On this face of CutA, the divalent-cation tolerance protein from Archaea, the residue that stands out most is a tryptophan on a strand, a broad aromatic surface in a neighbourhood otherwise crowded with charge. The question is what a nanobody should place against it and around it.

Target, CutA: MASIILSTVSKMEDAERIAEILVTERLAACVNIIGPISSVYRWKDKIEKRTELTLLIKTSRERSKSAMYRLTEIHPYEVPEAISLDTSDGSSKYLKWIEDSTVVR
Starting nanobody: QVKLQESGGGLVQPGESLTLSCAVSVRNFAKWDMGWYRQAPGKQREMVASIYVGDYTKYLDSVKGRFTVSRDNTKNTVKLQMNSLKPEDTAIYYCNAIKKARPGEYEYWGQGTQVTVSS

A model of the two together, with the target as the first chain:
Amino acid sequence: MASIILSTVSKMEDAERIAEILVTERLAACVNIIGPISSVYRWKDKIEKRTELTLLIKTSRERSKSAMYRLTEIHPYEVPEAISLDTSDGSSKYLKWIEDSTVVR
Amino acid sequence: QVKLQESGGGLVQPGESLTLSCAVSVRNFAKWDMGWYRQAPGKQREMVASIYVGDYTKYLDSVKGRFTVSRDNTKNTVKLQMNSLKPEDTAIYYCNAIKKARPGEYEYWGQGTQVTVSS
């Protein structure tokens, strides 16, 4: 089975760097970079609206904790978003590909 | 207050080496992107080497294999090792520091150090 990790960055260069590192190190099978998005949040009692990018990180359940830890190490924010969602189902060939791509070396 | 202090520039002959250093007075240095830029007279400032959070590096194509950027998180320093220097490398070299924070980012520049490679 697979996990999807959600994260957010402000710049395409960070999104691409994070994606390349996670895939190269076999911590993710694929990283989708989605955006631009509008983020609305409270910061120091003000409502902020910013343009950001979402990372959709596809990994195995076995590698999910390691991927989240690595993500926090390489993420530019001091308190980065790293939220994991376990998949309930998926096509067999796709799930197999995720597992094969995230095999511990 | 953020201070960036470059050192190590000078006059050298072609083929020689120099090491540039930048002392950076910031909190949580490991979460800053650091870089070296250069500007020759009449030219636009260009990125030479960058070192990102997690020690991922990028280089200008013309310096790949000759220049190496590194950082020492215990001394809050960024270094540029410049080998096989060419007259085309003559420029003012600037240290650059970027902190990406929510909701924005902060960018700082050093004052620059001259590197001259005689022709």
């Amino acid at each position: 089975m697979a996990s999807i990790i959600l994260s957010t960055v402000s710049k395409m260069e960070d999104a691409e760097r994070i994606a390349e590192i996670l895939v190269t190190e076999r911590l993710a099978a694929c990283v989708n970079i989605i955006g631009p998005i509008s983020s609305v949040y409270r910061w120091k009692d003000k409502i902020e609206k910013r343009t950001e990018l979402t990372l959709l990180i596809k990994t195995s359940r076995e590698r999910s904790k390691s991927a989240m830890y690595r993500l926090t190490e390489i993420h530019p924010y001091e308190v980065p978003e790293a939220i994991s969602l376990d998949t309930s189902d998926g096509s067999s060939k796709y799930l197999k590909w995720i597992e094969d791509s995230t095999v511990v070396r | 207050q953020v201070k960036l202090q470059e050192s190590g520039g000078g006059l050298v002959q072609p083929g020689e080496s120099l090491t540039l250093s930048c002392a950076v007075s910031v909190r949580n240095f490991a979460k800053w992107d650091m870089g070296w830029y250069r500007q020759a007279p009449g030219k636009q400032r260009e990125m030479v080497a960058s070192i990102y959070v997690g020690d991922y590096t990028k280089y200008l194509d013309s310096v790949k294999g000759r220049f190496t950027v590194s950082r020492d998180n215990t001394k809050n320093t960024v270094k540029l090792q410049m080998n096989s220097l060419k007259p085309e490398d003559t420029a003012i070299y600037y240290c650059n520091a970027i902190k990406k924070a929510r909701p924005g980012e902060y960018e700082y520049w050093g004052q620059g150090t001259q590197v001259t490679v005689s022709s």

Numbers simply count along each chain as shown, so they aren't a standard antibody scheme. Everything below is computed: the complexes are modelled, and each call of stronger or weaker binding is read from those models, with nothing measured in a lab.

The tryptophan is the target's W43, with Y41, E48, R50 and E52 nearby on strands. Beside this patch lies a helix carrying E13, D14, E16, R17 and E20, and then a stretch running from I74 through H75, P76 and Y77 to E78. In the starting nanobody, CDR3 covers the tryptophan patch, CDR2 sits over the helix around R17, and CDR1 reaches the stretch near E78.

The first mutant is Y52K/E105A, and predicted binding is weaker. In the starting design, Y52 in CDR2 lies against the target's R17, and E105 in CDR3 forms a salt bridge with the target's K11. The mutant gives no pose worth trusting, so its new contacts can't be read. A likely reason is charge: K52 would bring a positive group towards R17, while A105 can't pair with K11.

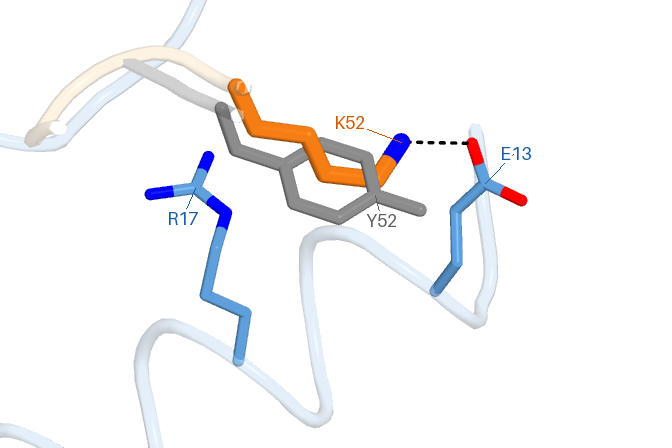
Close-up of Y52K, with the old side chain in gray, the new one in orange and the target's E13 and R17 in blue. These views use one predicted model apiece and draw its polar contacts as dashes; the description keeps to bonds found in a majority of the models.

Next comes G54R/P103D, again made from the starting nanobody. The calculation strongly disfavors it. G54 in CDR2 only grazes the target's I74, whereas P103 in CDR3 rests on W43, E48 and R50 and has a backbone H-bond to R50. No reliable pose comes out for the mutant. D103 would put a negative charge beside the target's E48, which probably doesn't help, though G54R may share the blame.

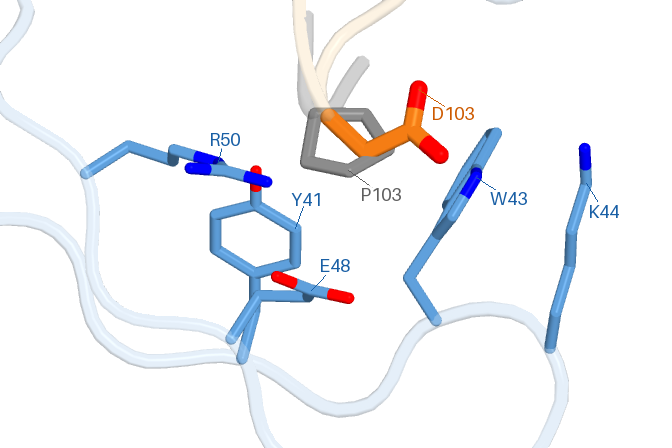
Close-up of P103D, with the target's Y41, W43, K44, E48 and R50.

The K31R/K100N/R102K mutant follows, and the modelled interaction gets much weaker. K31 in CDR1 uses its side chain to H-bond the target's backbone at T72, H75 and Y77. K100 in CDR3 makes salt bridges with E13 and D14, and R102 pairs with E52 while lying against Y41 and Y77. The new pose is too uncertain to interpret. K31R and R102K both keep their positive charge, so the clearest chemical loss is at N100, which can't form a salt bridge with the acids.

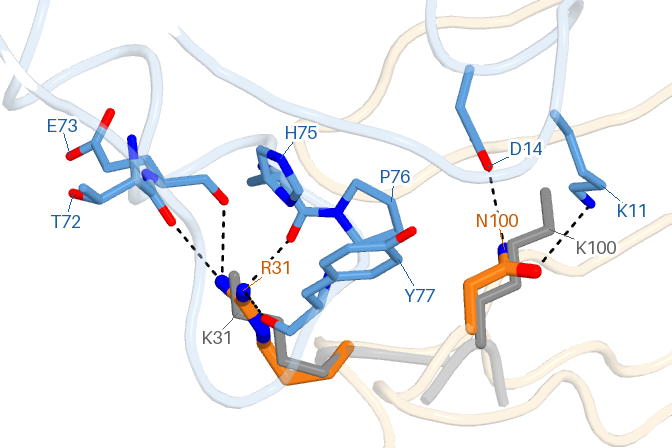
Close-up of K100N and K31R, with the target's K11, D14, T72, E73, H75, P76 and Y77.

With R27A/K100H, predicted binding is weaker. R27 in CDR1 forms a salt bridge with the target's E78, and K100 has its salt bridges with E13 and D14. Once more the prediction doesn't settle on a dependable arrangement. A27 has no charge to offer E78, and H100 is usually less positively charged than lysine, so weaker pairing with the acids is a reasonable inference for the pair.

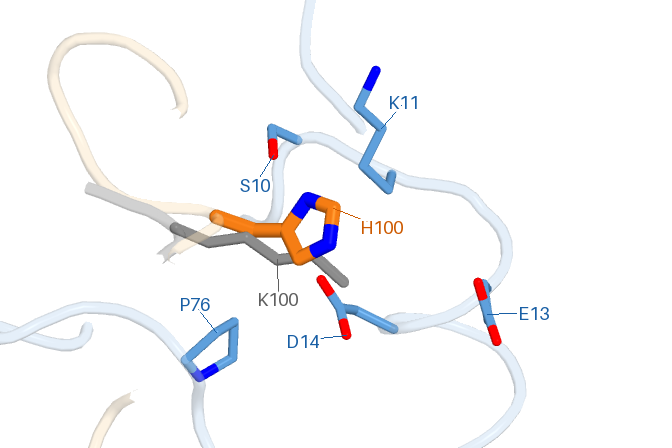
Close-up of K100H, with the target's S10, K11, E13, D14 and P76.

The K100I/R102E mutant is strongly disfavored by the calculation. Both mutations are in CDR3 and both remove a positive charge that faces target acids: K100 near E13 and D14, R102 at E52. The mutant's pose can't be relied on. E102 would set negative against negative at E52, the plainest chemical problem here, but the mutant doesn't separate it from K100I.

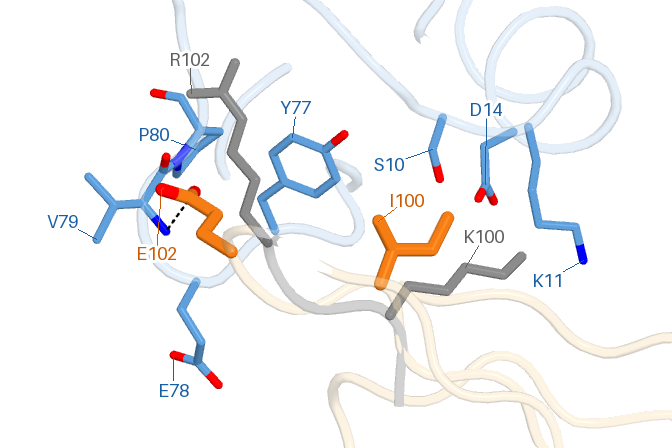
Close-up of K100I and R102E, with the target's S10, K11, D14, Y77, E78, V79 and P80.

Then V53I/G54A/A101F is favored by the calculation and becomes the best design so far. In CDR2, V53 touches the target's I74; I53 touches I74 and P76, and the backbone H-bond to R17 stays. A54 makes only light contact with I21, R70 and I74. In CDR3, A101 had no steady contact, and F101 now brushes Y77. K99 gains an H-bond to the backbone of P76, while E105 loses its salt bridge with K11. Extra nonpolar surface near I74 and P76 plausibly helps, but the three mutations aren't separated.

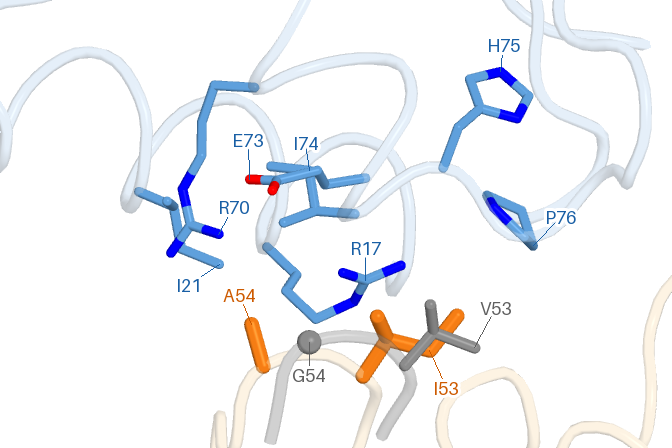
Close-up of V53I and G54A, with the target's R17, I21, R70, E73, I74, H75 and P76.

Building on that design, I53V/K99R/P103A gives weaker predicted binding. V53 no longer reaches the target's P76. R99 keeps the H-bond to the backbone of P76 but loses the salt bridge with E78 that K99 had. A103 only skims Y41 and R50, where P103 lay against W43 and E48 as well. Less nonpolar contact is a fair inference for the mutant as a whole.

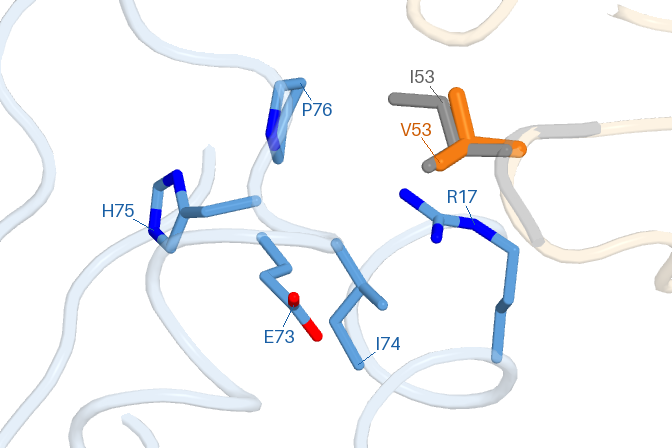
Close-up of I53V, with the target's R17, E73, I74, H75 and P76.

The same CDR2 mutation returns in I53V/F101L/P103T, and the calculation disfavors this one too. V53 again gives up P76. L101 brushes Y77 just as F101 did. T103 stays against W43 and E48 and gains a backbone H-bond to R50, but leaves Y41. K99 also loses its H-bond to the backbone of P76. The smaller V53 side chain may contribute; the contacts don't say which mutation matters most.

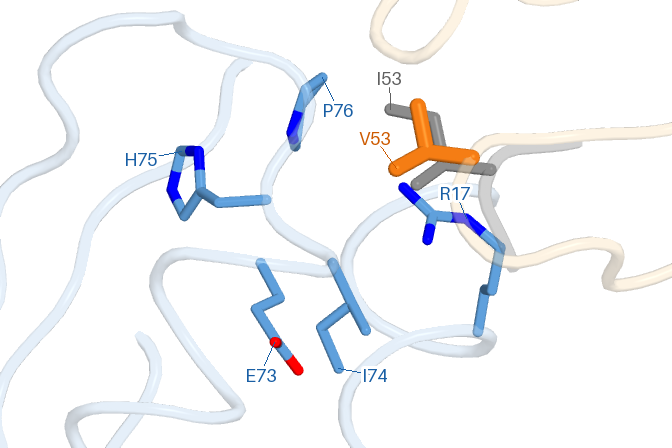
Close-up of I53V in this second mutant, with the target's R17, E73, I74, H75 and P76.

Y52F/Y56G stays within CDR2, and predicted binding is much weaker. Y52 lies against the target's R17; Y56 covers R17 and E20 and H-bonds to E20. No credible pose is found for the mutant. G56 has no side chain to cover the helix or bond to E20, which is the larger chemical change, since F52 keeps its ring and loses only a hydroxyl.

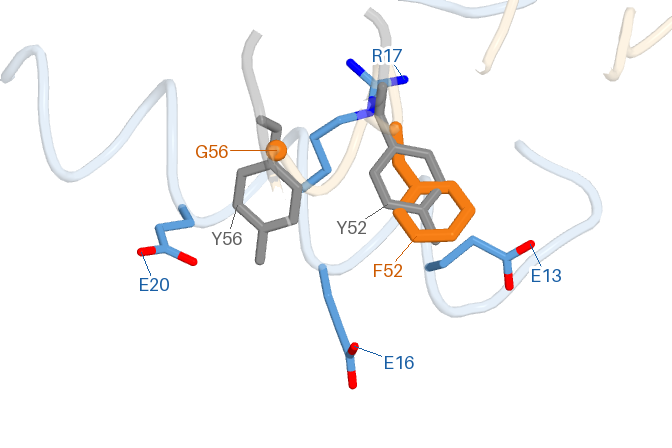
Close-up of Y56G and Y52F, laid onto the earlier design's pose, with the target's E13, E16, R17 and E20.

For Y56P/F101L/P103R, the modelled interaction gets much weaker. P56 can't replace the tyrosine's H-bond to the target's E20, and R103 would carry a positive charge into the area of R50, where P103 sits against Y41, W43, E48 and R50. F101 only brushes Y77 to begin with. The resulting pose is not dependable, so these remain inferences about a combined effect.

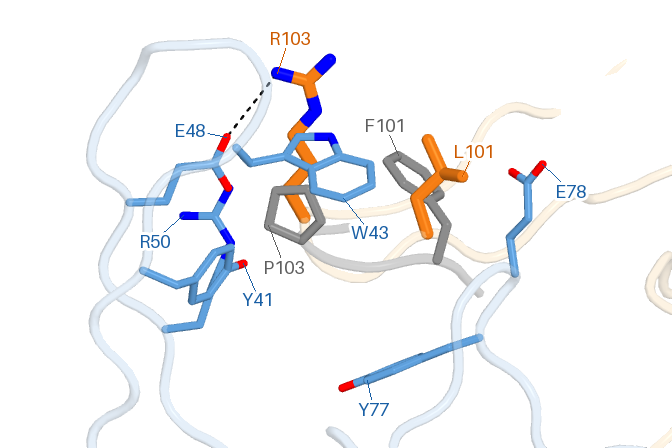
Close-up of P103R and F101L, with the target's Y41, W43, E48, R50, Y77 and E78.

The R102S/P103E mutant is disfavored by the calculation, and here the pose is readable. S102 still touches the target's Y77 and forms a backbone H-bond to R50, but the salt bridge with E52 is gone. E103 H-bonds to W43 and has a backbone H-bond to R50, yet no longer lies flat against the patch as P103 did. The lost charge pairing at E52 probably costs something, with E103 as a possible second cause.

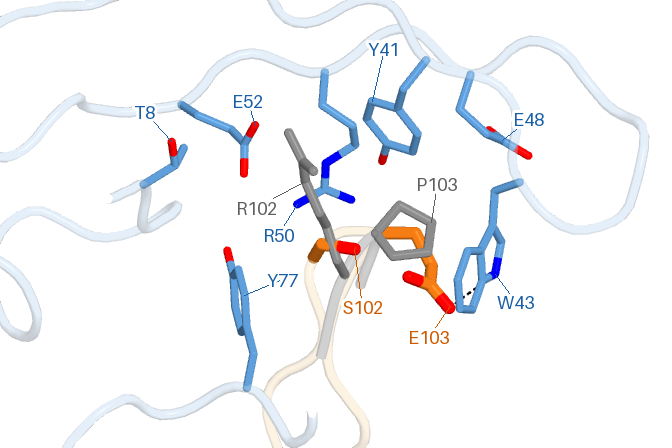
Close-up of R102S and P103E, with the target's T8, Y41, W43, E48, R50, E52 and Y77.

D33Q/K99N/K100R also has weaker predicted binding. D33 in CDR1 sits near the target's D14, like charge near like; Q33 removes that and grazes E13. R100 keeps the salt bridges with E13 and D14 but loses contact with P76. N99 has no steady contact, so K99's salt bridge with E78 and its H-bond to the backbone of P76 both vanish. That loss at 99 is the most visible one, though not an isolated one.

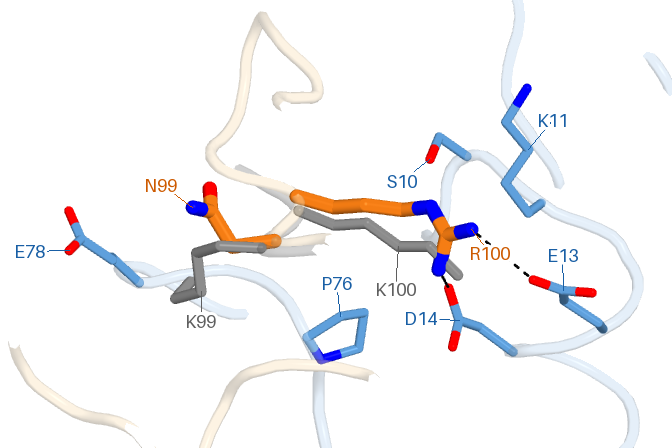
Close-up of K100R and K99N, with the target's S10, K11, E13, D14, P76 and E78.

In R102H/P103V, the modelled interaction again gets weaker. H102 lies against the target's Y41 and W43 and makes a backbone H-bond to R50, but doesn't keep the salt bridge with E52. V103 holds on to W43 and E48 while losing Y41 and R50. The missing salt bridge is a sensible suspect, and V103 can't be ruled out.

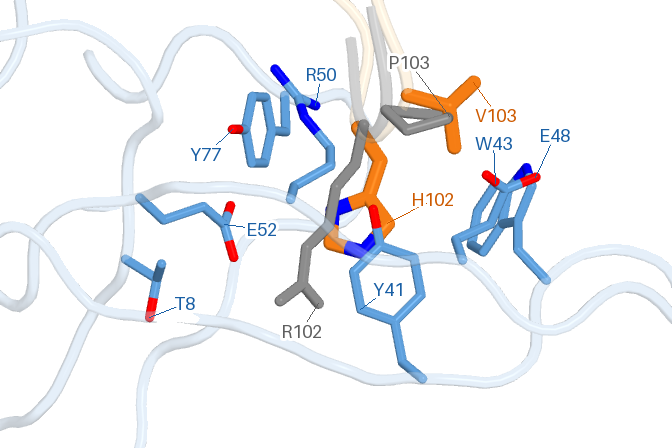
Close-up of R102H and P103V, with the target's T8, Y41, W43, E48, R50, E52 and Y77.

I53Y/P103S is strongly disfavored by the calculation. I53 rests on the target's I74 and P76, and P103 on the tryptophan patch. The prediction offers no trustworthy pose. Y53 is much bulkier than isoleucine and S103 is polar, so either could fit its spot poorly, but the mutant can't tell us which.

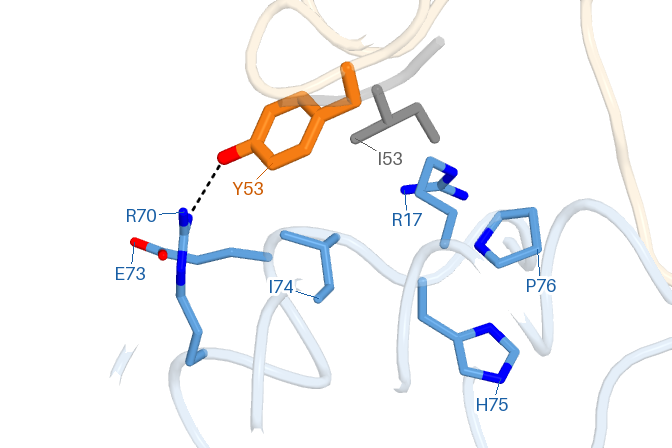
Close-up of I53Y, with the target's R17, R70, E73, I74, H75 and P76.

With Y56W/K100V, predicted binding is stronger, and this mutant becomes the best design so far. W56 keeps the contacts with the target's R17 and E20, including the H-bond to E20, and adds E16. V100 gives up the salt bridges with E13 and D14 but still sits against K11 and P76. K99's salt bridge with E78 disappears as well. The larger aromatic surface of W56 may repay those losses; the pair was not split, so V100 could be helping too.

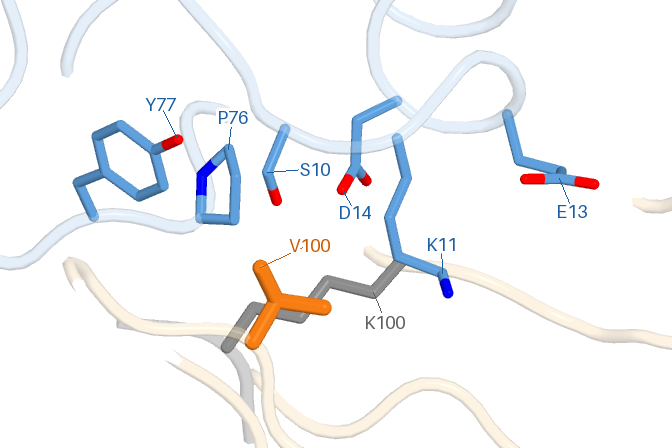
Close-up of K100V, with the target's S10, K11, E13, D14, P76 and Y77.

K31R/P103A, made on that new background, is favored by the calculation and is carried forward in turn. R31 keeps its side-chain H-bonds to the target's backbone at E73 and H75. A103 stays on W43 and E48 with the backbone H-bond to R50, though it leaves Y41. F101 now rests on E78, and R102 adds a backbone H-bond to E78. Both mutations appeared earlier in weaker mutants, so their partners or background probably matter. The contacts don't show which one helps here.

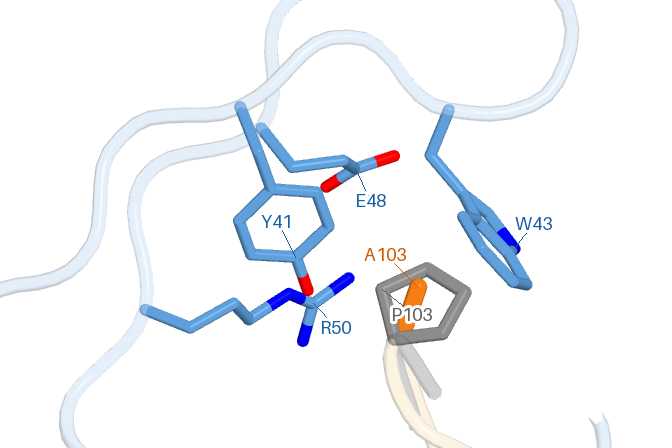
Close-up of P103A, with the target's Y41, W43, E48 and R50.

The W32F/I53V/R102M mutant has much weaker predicted binding. W32 in CDR1 has no steady contact with the target, while I53 lies against R17, I74 and P76. R102 holds the salt bridge with E52. The mutant's pose is too doubtful to read. M102 has length but no charge, so it can't pair with E52, a likely part of the loss.

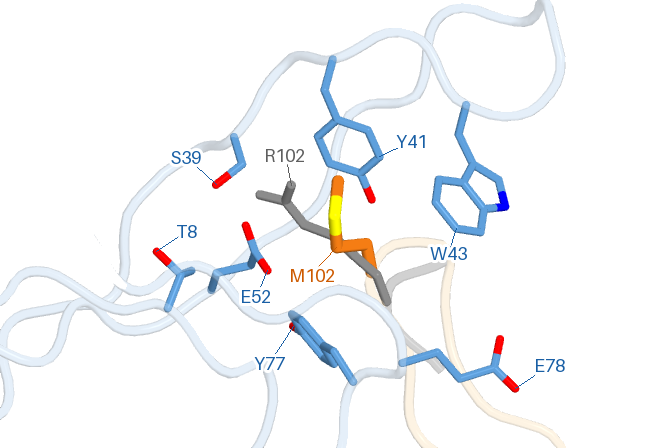
Close-up of R102M, with the target's T8, S39, Y41, W43, E52, Y77 and E78.

Going back to tyrosine in W56Y/V100Q, the modelled interaction gets weaker. Y56 keeps R17, E20 and the H-bond to E20 but loses E16. Q100 remains on K11 and P76 and even gains an H-bond to D14, so that added polar contact isn't enough to rescue the mutant. The smaller ring at 56 is a plausible reason.

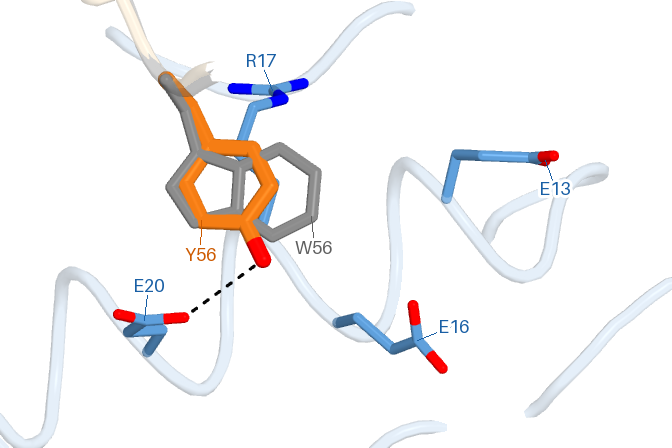
Close-up of W56Y, with the target's E13, E16, R17 and E20.

Finally, W56Q/V100N is strongly disfavored by the calculation. Q56 touches only R17, losing E16, E20 and the H-bond. N100 keeps K11 but not P76. I53 also loses its backbone H-bond to R17, and Y52 leaves E13. Replacing a large aromatic with a small polar chain probably uncovers the helix, though N100 may add to the damage.

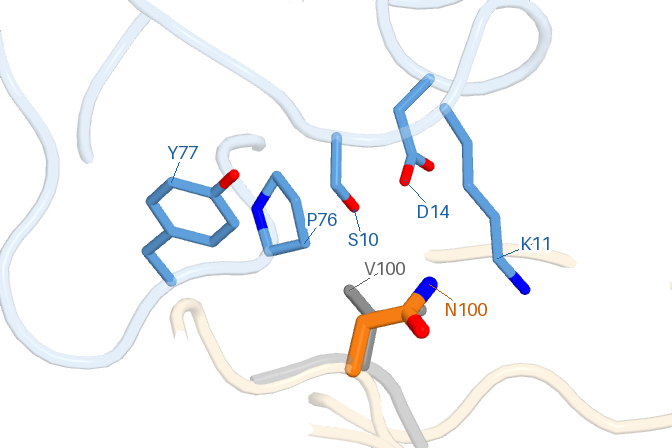
Close-up of V100N, with the target's S10, K11, D14, P76 and Y77.

The best design overall is therefore the K31R/P103A mutant, which also carries V53I, G54A, A101F, Y56W and K100V. Its predicted binding is far stronger than that of the starting nanobody, and its modelled interface is a confident one.

Final nanobody: QVKLQESGGGLVQPGESLTLSCAVSVRNFARWDMGWYRQAPGKQREMVASIYIADWTKYLDSVKGRFTVSRDNTKNTVKLQMNSLKPEDTAIYYCNAIKVFRAGEYEYWGQGTQVTVSS

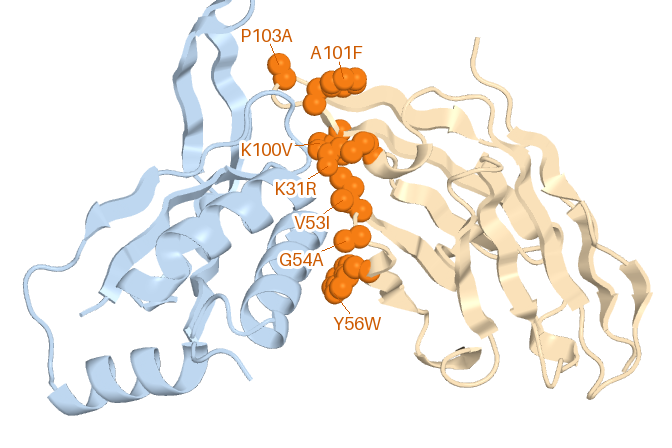
The whole final complex, with the target in pale blue, the binder in pale orange and the side chains that differ from the start as orange spheres.

So what does this target want from a binder? The predictions favor a large aromatic at 56, over the target's E16, R17 and E20: tryptophan is in the best design, tyrosine served earlier, and glycine, proline and glutamine all appear in much weaker mutants. Next to it, tyrosine at 52 is worth keeping, since lysine and phenylalanine both came in losing pairs. Position 53 seems to suit a midsized aliphatic facing I74 and P76, with isoleucine the safer choice over valine or tyrosine.

Arginine at 102 has the steadiest case. It pairs with E52, and lysine, glutamate, serine, histidine and methionine all sit in weaker mutants, though never alone. At 103, by W43, the best designs carry compact proline or alanine; charged residues, serine, threonine and valine all came in losing combinations, and alanine did once too. At 31, a long positive side chain that reaches the target's backbone works as lysine or arginine.

Position 100 is subtler. Lysine can pair with E13 and D14, yet valine against K11 and P76 belongs to the best design, so a charge there isn't essential. Phenylalanine at 101 and glutamate at 105, facing K11, are reasonable to keep, on thinner evidence. Above all, avoid putting negative charge near E48 and E52, or stripping the aromatic cover from the helix. Since nearly all of these mutations were tested in company, single mutants at 56, 100 and 103 would teach the most.